An arginine projects from a helix of the target, a GTP cyclohydrolase 1 type 2 homolog from Spirochaetaceae, offering both a positive charge and a long stalk to pack against. The starting binder, a 126-residue nanobody, surrounds it with its CDR2 and CDR3 loops. All structures and binding effects here come from computation, not measurement.

Target: MKLKELDKFLRDKLEIANFSFDASLNGIQIACSDKEIKKIGYAVDASLATIKKAAEAGCDMLFVHHGLFWGEPIAIRGPHYDRVKACLDNDMALYACHLPLDAHPVFGNNAQMAQCLGMKGYDMFSEYHGRMIGVKGKLPFPMSVEQVIRLLDFSDASGLRTLEFGKDLCESVGIVSGGAGNDVADAIADGLDLFITGEIYHQNFHEALENKINVIAGGHYQSETFGVKAVMRMVLGELGIEGEFISWPTAL

Starting binder: QVQLVESGGGLVQAGGSLRLSCAASGRSLHRYIVGWFRQAPGKEREIVGAIDWGDVFIYYADSVRGRVTISRDYAQNTVYLQMNSLKPEDTAVYYCAAFDPDTLSIKTIIKGYDYWGQGTQVTVSS

Predicted starting complex, target first:
């Protein structure tokens, strides 16, 4: 399958067209030559490290949640030049999928976390620019904050933060990956027992304490590994294209 | 380190059904690809099917496609193999196995497993 055909497949599968308001230039950000895409690297971030690692692994394309182009013009110089040059020198395409890969009810970061918790059915949650990005629902049985952290594999995450101001056992949960700490307000409004996100901020402490809600911030990086790994599995299953997850965790 | 224990094997008549369980201890299976394998007497071990920790990927070998279903219960840390329309050639020791993939290909789904159970016997009488 060549790059343009793969782009058409991914745009359809991930419903990219529904997210024209996204600042990310979702889709092909850097093209490659007219070749077959035989191996895809998957990473949270397009960085010099992940680009070089994907090239060393023999990838024809790098699929990322956070790409290099976000709608504002940028000059290709300094680190940005190095990243673009590394893609071009290795004839490796760069493909980005930002908000569509948070919101997707199957492949999205938030839906995938819900599935790891064993949630049976979940609703859309937390509006951003007129679109629901997160998910909410009931856990399959009451769980402590520690049990949830273990199921999501956040125990070793260097960015893990918790606010345990609510019930000892949580029954309802809202999930918004990444830097969505302020969306704890939506979880409070819905009367949820637990809010799961990537990052929380200083002011979120007071809001969570005063409203007696539990919060897990598993790290921006860690909370956004789920979607790119789901795409890797889907692409293998539907297209037979080999994938490799390119790990480069942050402390955030 | 994860330990895997299979159960639910036994003797069943041809055309019957059986559900095998793979219970994990030590670590959660939540990030693992879990595969079911079988080994008939004098034969090489072969994959039956595999499931991921999301609803994204399920694999079935051609020899059992349409007759088996793999499912997962996160609360019980258990993966199931439901087998229907059993045939005498399905007689084997059945194993569950798990791995956490960096590289994902059909080759790694068939042969990439790091952790193995001890097996459970399934015998299908004619």
């Amino acid at each position: 399958m060549k790059l343009k055909e793969l782009d058409k497949f991914l745009r359809d599968k991930l419903e990219i067209a529904n997210f024209s308001f996204d600042a990310s230039l979702n889709g092909i950000q850097i093209a490659c030559s007219d070749k077959e895409i035989k191996k895809i690297g998957y990473a949270v971030d397009a960085s010099l490290a992940t680009i070089k690692k994907a090239a060393e692994a023999g990838c024809d394309m790098l699929f990322v949640h956070h790409g290099l182009f976000w709608g504002e013009p940028i000059a290709i110089r300094g680190p940005h030049y190095d990243r673009v040059k590394a893609c071009l020198d290795n004839d490796m395409a760069l493909y980005a999928c930002h908000l569509p890969l948070d919101a997707h009810p199957v492949f999205g970061n938030n839906a995938q976390m819900a599935q790891c918790l064993g949630m049976k059915g979940y609703d859309m949650f937390s509006e951003y620019h007129g679109r629901m990005i997160g998910v909410k629902g009931k856990l399959p049985f009451p769980m402590s904050v520690e049990q949830v952290i273990r199921l999501l594999d956040f125990s070793d995450a260097s960015g893990l933060r918790t606010l345990e101001f609510g019930k000892d056992l949580c029954e309802s949960v809202g999930i918004v990956s990444g830097g969505a700490g302020n969306d704890v307000a939506d979880a409070i409004a819905d009367g949820l027992d637990l809010f799961i996100t990537g990052e929380i901020y200083h002011q979120n402490f007071h809001e969570a304490l005063e409203n007696k809600i539990n919060v897990i911030a598993g790290g921006h990086y860690q909370s956004e590994t789920f979607g790119v790994k789901a795409v890797m599995r889907m692409v293998l299953g539907e297209l037979g294209i080999e994938g490799e997850f390119i790990s480069w965790p942050t402390a955030l | 380190q994860v330990q895997l224990v299979e159960s639910g094997g036994g003797l069943v008549q041809a055309g019957g059904s059986l559900r095998l369980s793979c219970a994990a201890s030590g670590r959660s299976l939540h990030r693992y690809i879990v595969g079911w394998f079988r080994q008939a007497p004098g034969k090489e071990r072969e994959i039956v099917g595999a499931i991921d920790w999301g609803d994204v990927f399920i694999y079935y070998a051609d020899s059992v496609r349409g007759r088996v279903t793999i499912s997962r219960d996160y609360a019980q840390n258990t993966v199931y193999l439901q087998m229907n329309s059993l045939k005498p050639e399905d007689t084997a020791v059945y194993y569950c196995a798990a791995f956490d993939p960096d590289t994902l290909s059909i080759k790694t789904i068939i042969k990439g497993y790091d952790y193995w159970g001890q097996g459970t016997q399934v015998t299908v009488s004619s």

Numbering is sequential along each chain, not by an antibody scheme. Each step makes substitutions in the binder and is compared with the incumbent, the best design so far.

Is Asp102 to Ile with Ile106 to Tyr an upgrade?

Result: No, a large predicted downgrade. In CDR3, Asp102 hydrogen-bonds backbone to backbone with target Phe245, and Ile106 rests against target Leu236. The variant has no reliable placement, and neither substitution can be blamed alone.

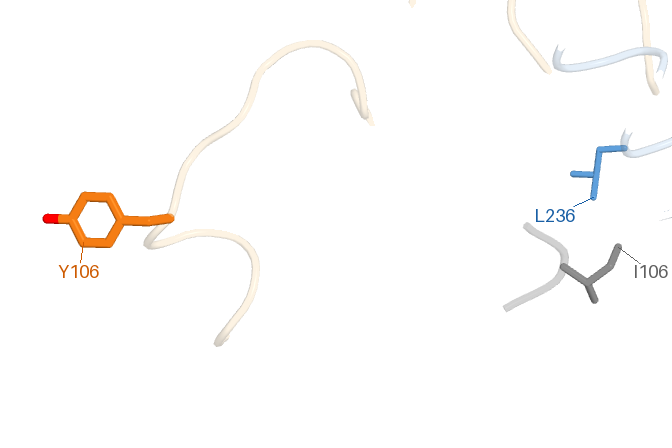
Ile106 to Tyr beside target Leu236, overlaid on the earlier pose, with the old side chain gray, the new orange and the target blue. Dashes in these pictures mark polar contacts in a single prediction; a bond that most other predictions lack is treated as absent in the text.

How does Asp52 to Ala with Thr103 to Asn compare with the incumbent?

Result: Predicted affinity falls far short. Asp52 in CDR2 forms a salt bridge with the central arginine, target Arg233, while Thr103 in CDR3 lies against target Glu242. Alanine cannot pair with that charge, which may explain why no clear binding mode emerges.

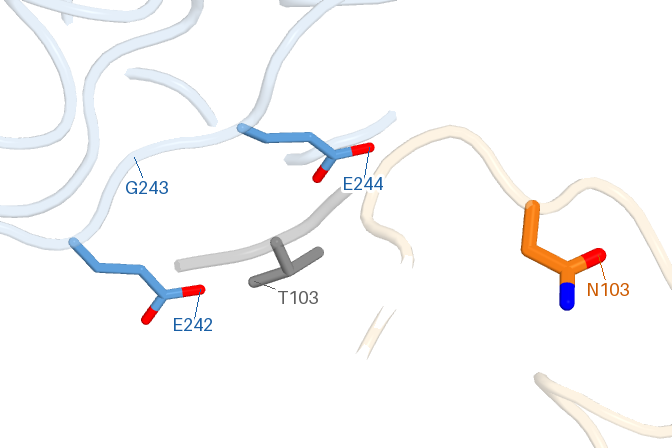
Thr103 to Asn, overlaid near target Glu242, Gly243 and Glu244.

Does Ser28 to Glu with Thr103 to Pro make a stronger binder?

Result: No, a much weaker one is predicted. Ser28 in CDR1 only grazes target Arg150 and Leu151. Proline may distort CDR3 where it follows the target strand, but the new contacts are uncertain.

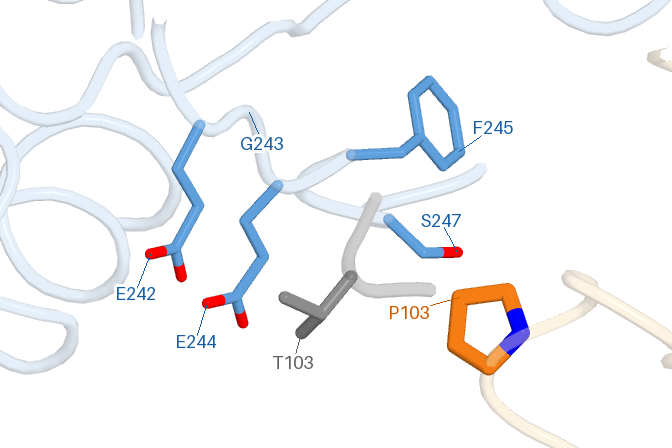
Thr103 to Pro, overlaid near target Glu242 through Phe245.

Is Val56 to Asp with Phe57 to Tyr better, worse or a tie?

Result: Far worse, as modelled. In CDR2, Val56 nestles among target Phe107, Ala230, Arg233 and Met234, while Phe57 covers target Arg233, Leu236 and Gly237. Burying a charge in valine's largely nonpolar niche is probably costly, and the variant finds no convincing fit.

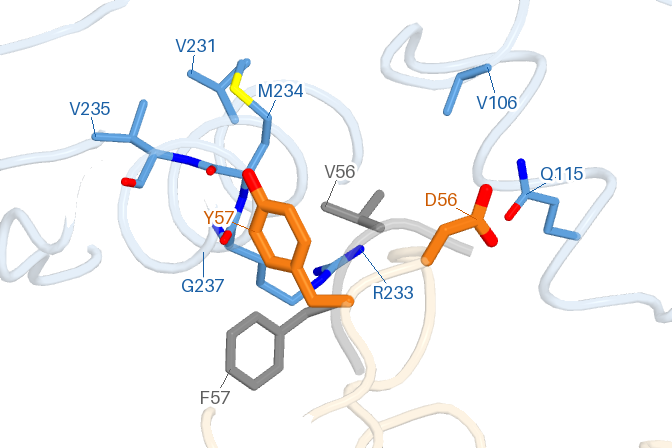
Val56 to Asp and Phe57 to Tyr, overlaid near target Arg233, Met234 and Gly237.

Imagine the incumbent with Asp52 to Ile and Asp102 to Phe. How would its affinity compare?

Result: Much lower affinity is expected. Isoleucine cannot keep the salt bridge to target Arg233, a plausible cause, though the CDR3 substitution may contribute. The binder's position is unresolved.

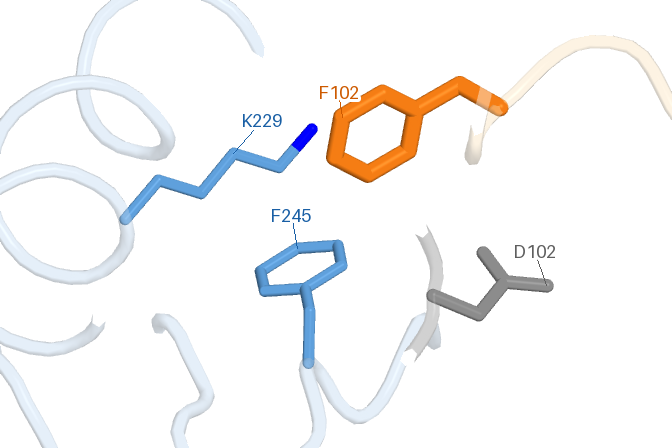
Asp102 to Phe, overlaid near target Lys229 and Phe245.

Is Ser105 to Asp with Ile106 to Leu an upgrade?

Result: No, a steep computed downgrade. These CDR3 residues originally meet target Glu242 and Leu236, respectively. Aspartate may repel the glutamate, although there is no dependable complex to confirm it.

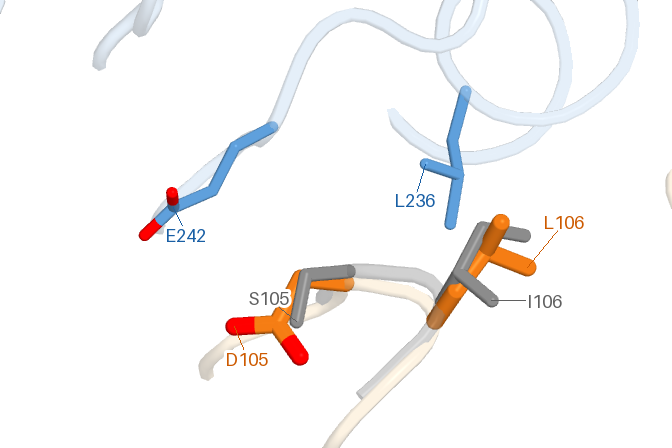
Ser105 to Asp and Ile106 to Leu beside target Leu236 and Glu242.

How does Ile58 to Thr with Asp100 to Leu compare with the incumbent?

Result: It is predicted to outperform the incumbent, and both substitutions carry forward. Neither position 58 in CDR2 nor 100 in CDR3 steadily touches the target, before or after. Elsewhere, binder Trp53 loses its packing against target Cys116 and Phe226, as does binder Phe57 against target Leu236. The contacts do not explain the gain.

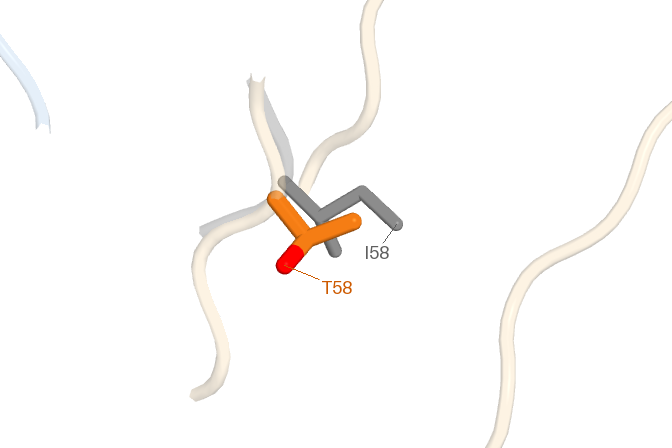
Ile58 to Thr, with no target residue near enough to draw.

Does Phe57 to Arg with Leu104 to Ser make a stronger binder?

Result: No, predicted binding is far weaker. Phe57 lies over target Gly237. Leu104 in CDR3 sits against target Met232, Arg233 and Leu236, and shares a backbone hydrogen bond with target Gly243. Making both side chains polar probably sacrifices hydrophobic packing, and no reliable placement remains.

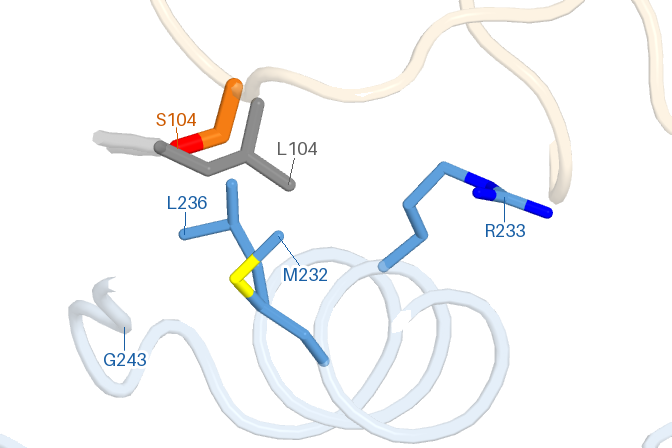
Leu104 to Ser beside target Met232, Arg233, Leu236 and Gly243.

Is Ser28 to Thr with Asp52 to Leu better, worse or a tie?

Result: Much worse, by prediction. Ser28 merely brushes target Leu151, so suspicion falls on the lost charge pairing with target Arg233. Leucine has roughly aspartate's shape without its charge, and the variant docks uncertainly.

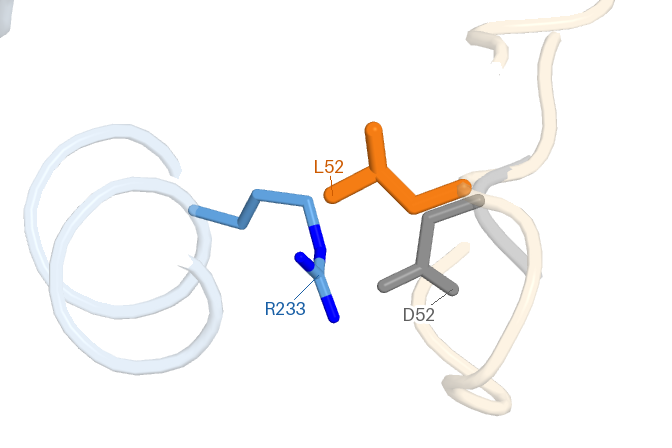
Asp52 to Leu, overlaid near target Arg233.

Imagine the incumbent with Arg31 to Ile and Pro101 to Ala. How would its affinity compare?

Result: Predicted affinity is higher, and both substitutions are kept. Arg31 in CDR1 forms a salt bridge with target Asp153 but also sits near positively charged target Lys229. Isoleucine only skims the aspartate, so relief of repulsion may outweigh the lost bridge. Position 101 in CDR3 grazes target Met232 either way. Binder Ser28 gains a hydrogen bond to the backbone of target Leu151, and binder His30 now meets target Phe226.

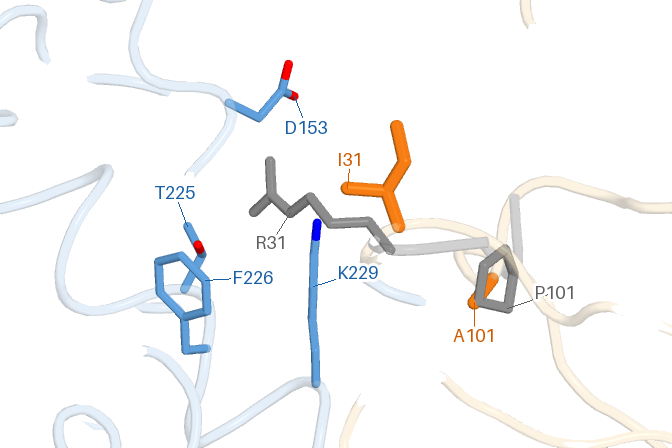
Arg31 to Ile and Pro101 to Ala, with target Asp153, Phe226 and Lys229.

Is Asp55 to Ser with Asp102 to Phe an upgrade?

Result: No, a large modelled downgrade. Position 55 in CDR2 adds faint contacts with target Gln112 and Arg233 to its existing one with Gln115. Phe102 keeps the backbone bond to target Phe245 and also leans on that residue, while binder Val56 loses its packing against target Arg233. These shifts hardly explain so large a drop.

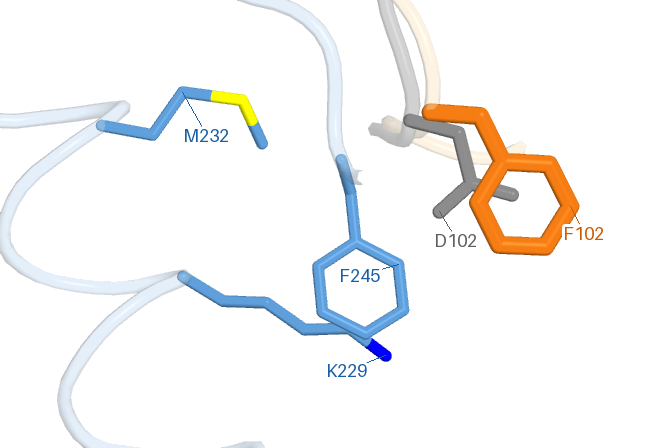
Asp102 to Phe beside target Lys229, Met232 and Phe245.

How does Val34 to Met with Ile110 to Thr compare with the incumbent?

Result: It comes out ahead in predicted affinity and becomes the incumbent. Neither position 34 in CDR1 nor 110 in CDR3 has a steady target contact in either form, suggesting an indirect effect on loop shape. Binder Arg27 gains a salt bridge with target Asp156, and binder Ser28 moves its hydrogen bond from target Leu151 to Asp153. Binder His30 and Ala75 give up packing against target Asp153 and Phe141, respectively.

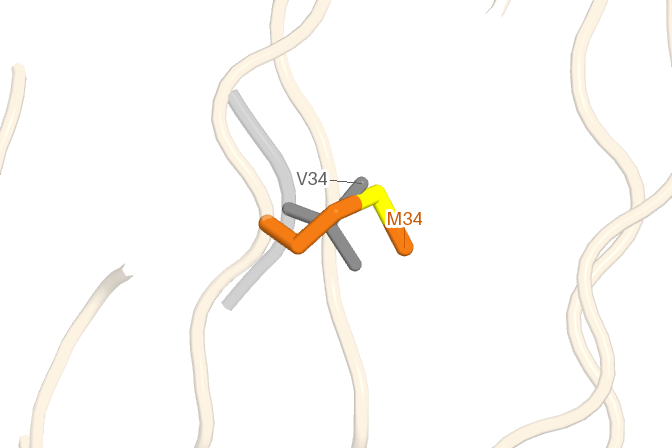
Val34 to Met, with no target residue near enough to draw.

Does Val56 to Ile with Leu104 to Phe make a stronger binder?

Result: No, it is computed to be much weaker. Both larger residues keep their partners, and Ile56 also reaches target Met234. However, binder Gly54 loses its backbone hydrogen bond to target Gln112, and binder Ala75 and Ile109 part from target Pro140 and Leu236. The added bulk may push neighbouring contacts apart.

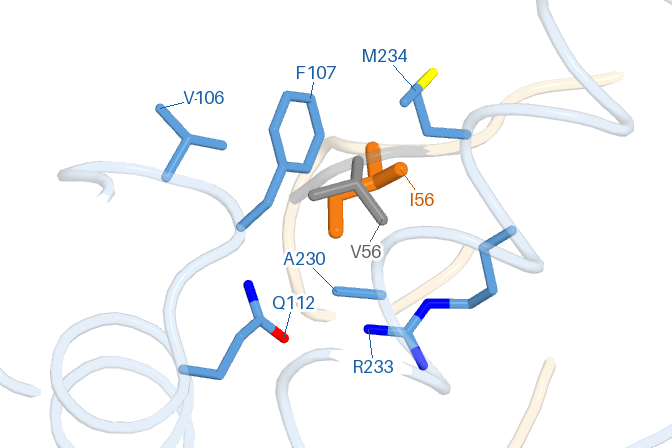
Val56 to Ile among target Phe107, Ala230, Arg233 and Met234.

Is Leu104 to Ile with Ile109 to Leu better, worse or a tie?

Result: Worse, as predicted. Ile104 retains leucine's contacts and adds packing against target Gly243, while position 109 in CDR3 still meets target Leu236. Binder Phe57 loses its contact with that leucine, so altered branching may disturb the shared fit.

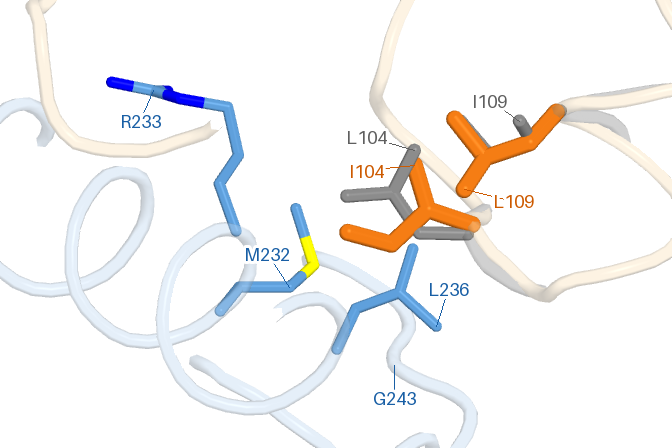
Leu104 to Ile and Ile109 to Leu beside target Met232, Arg233, Leu236 and Gly243.

Imagine the incumbent with His30 to Lys and Ile33 to Tyr. How would its affinity compare?

Result: Far lower affinity is expected. In CDR1, His30 rests against target Cys116 and Phe226, and Ile33 just reaches target Arg233. Lysine may suit that nonpolar patch poorly, or tyrosine may crowd the loops; the new arrangement is uncertain.

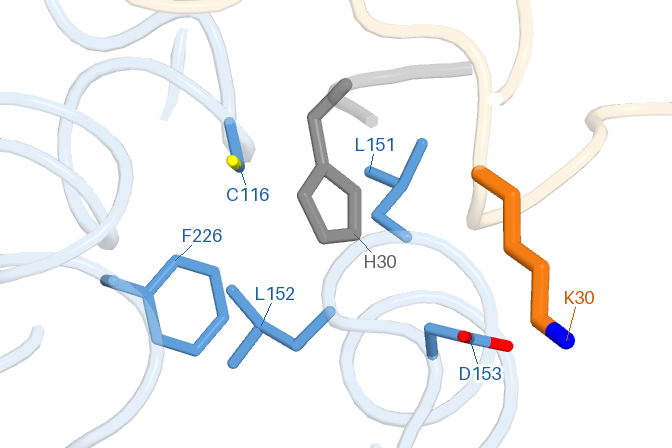
His30 to Lys, overlaid near target Cys116, Leu151 and Phe226.

Is Asp52 to Arg with Gly54 to Thr an upgrade?

Result: No, a severe predicted downgrade. A like charge replaces the salt-bridge partner of target Arg233, and threonine may strain CDR2 where the Gly54 backbone bonds to target Gln112. No trustworthy complex emerges.

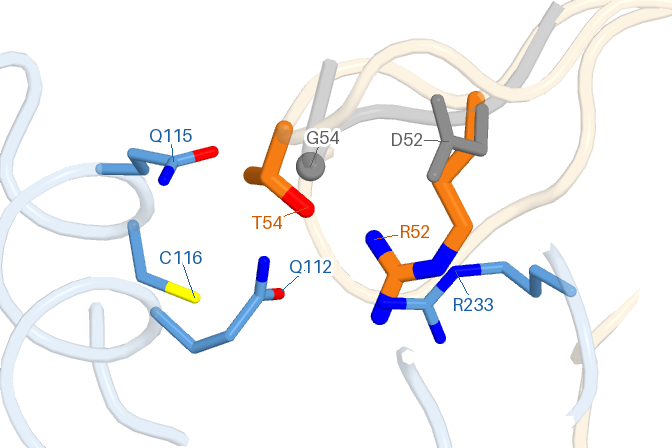
Asp52 to Arg and Gly54 to Thr beside target Gln112, Gln115 and Arg233.

How does Gly54 to Thr with Ile109 to Thr compare with the incumbent?

Result: Modelled affinity falls far short. Even with Asp52 intact, the binder has no settled position. CDR2 may need glycine's flexibility, or Thr109 may offer target Leu236 too little nonpolar surface.

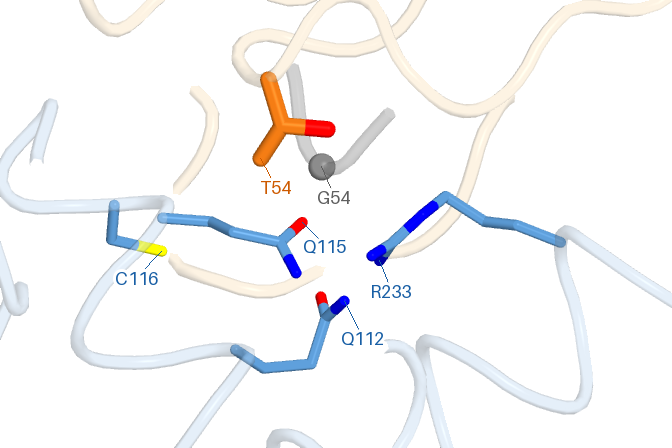
Gly54 to Thr beside target Gln112, Gln115 and Arg233.

The best design overall carries Arg31 to Ile, Val34 to Met, Ile58 to Thr, Asp100 to Leu, Pro101 to Ala and Ile110 to Thr. It is predicted to bind far better than the start, with a confidently modelled interface.

Final binder: QVQLVESGGGLVQAGGSLRLSCAASGRSLHIYIMGWFRQAPGKEREIVGAIDWGDVFTYYADSVRGRVTISRDYAQNTVYLQMNSLKPEDTAVYYCAAFLADTLSIKTITKGYDYWGQGTQVTVSS

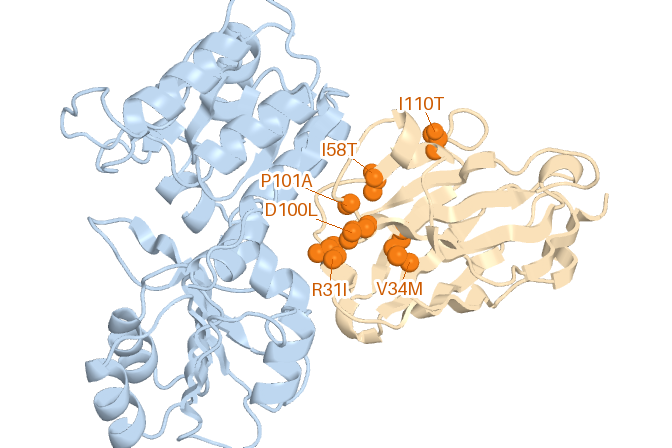
The final complex, target pale blue and binder pale orange, with side chains that differ from the start as orange spheres.

The predictions favor a binder that pairs Asp52 with target Arg233 and covers the surrounding helix with closely fitted nonpolar side chains: Val56, Phe57, Leu104 and Ile109. They also favor keeping binder Gly54 beside target Gln112, the ring of binder His30 against target Cys116 and Phe226, and the backbone bonds from binder Asp102 and Leu104 to target Phe245 and Gly243. At the rim, binder Arg27 and Ser28 complement target Asp156 and Asp153.

Gains come from positions at the edge of the interface or away from it. Because substitutions come in pairs, individual preferences remain inferences, but the predictions argue against removing the binder's charge at 52, adding polarity or bulk at 56 and 104, and altering its CDR3 stretch from 102 to 106.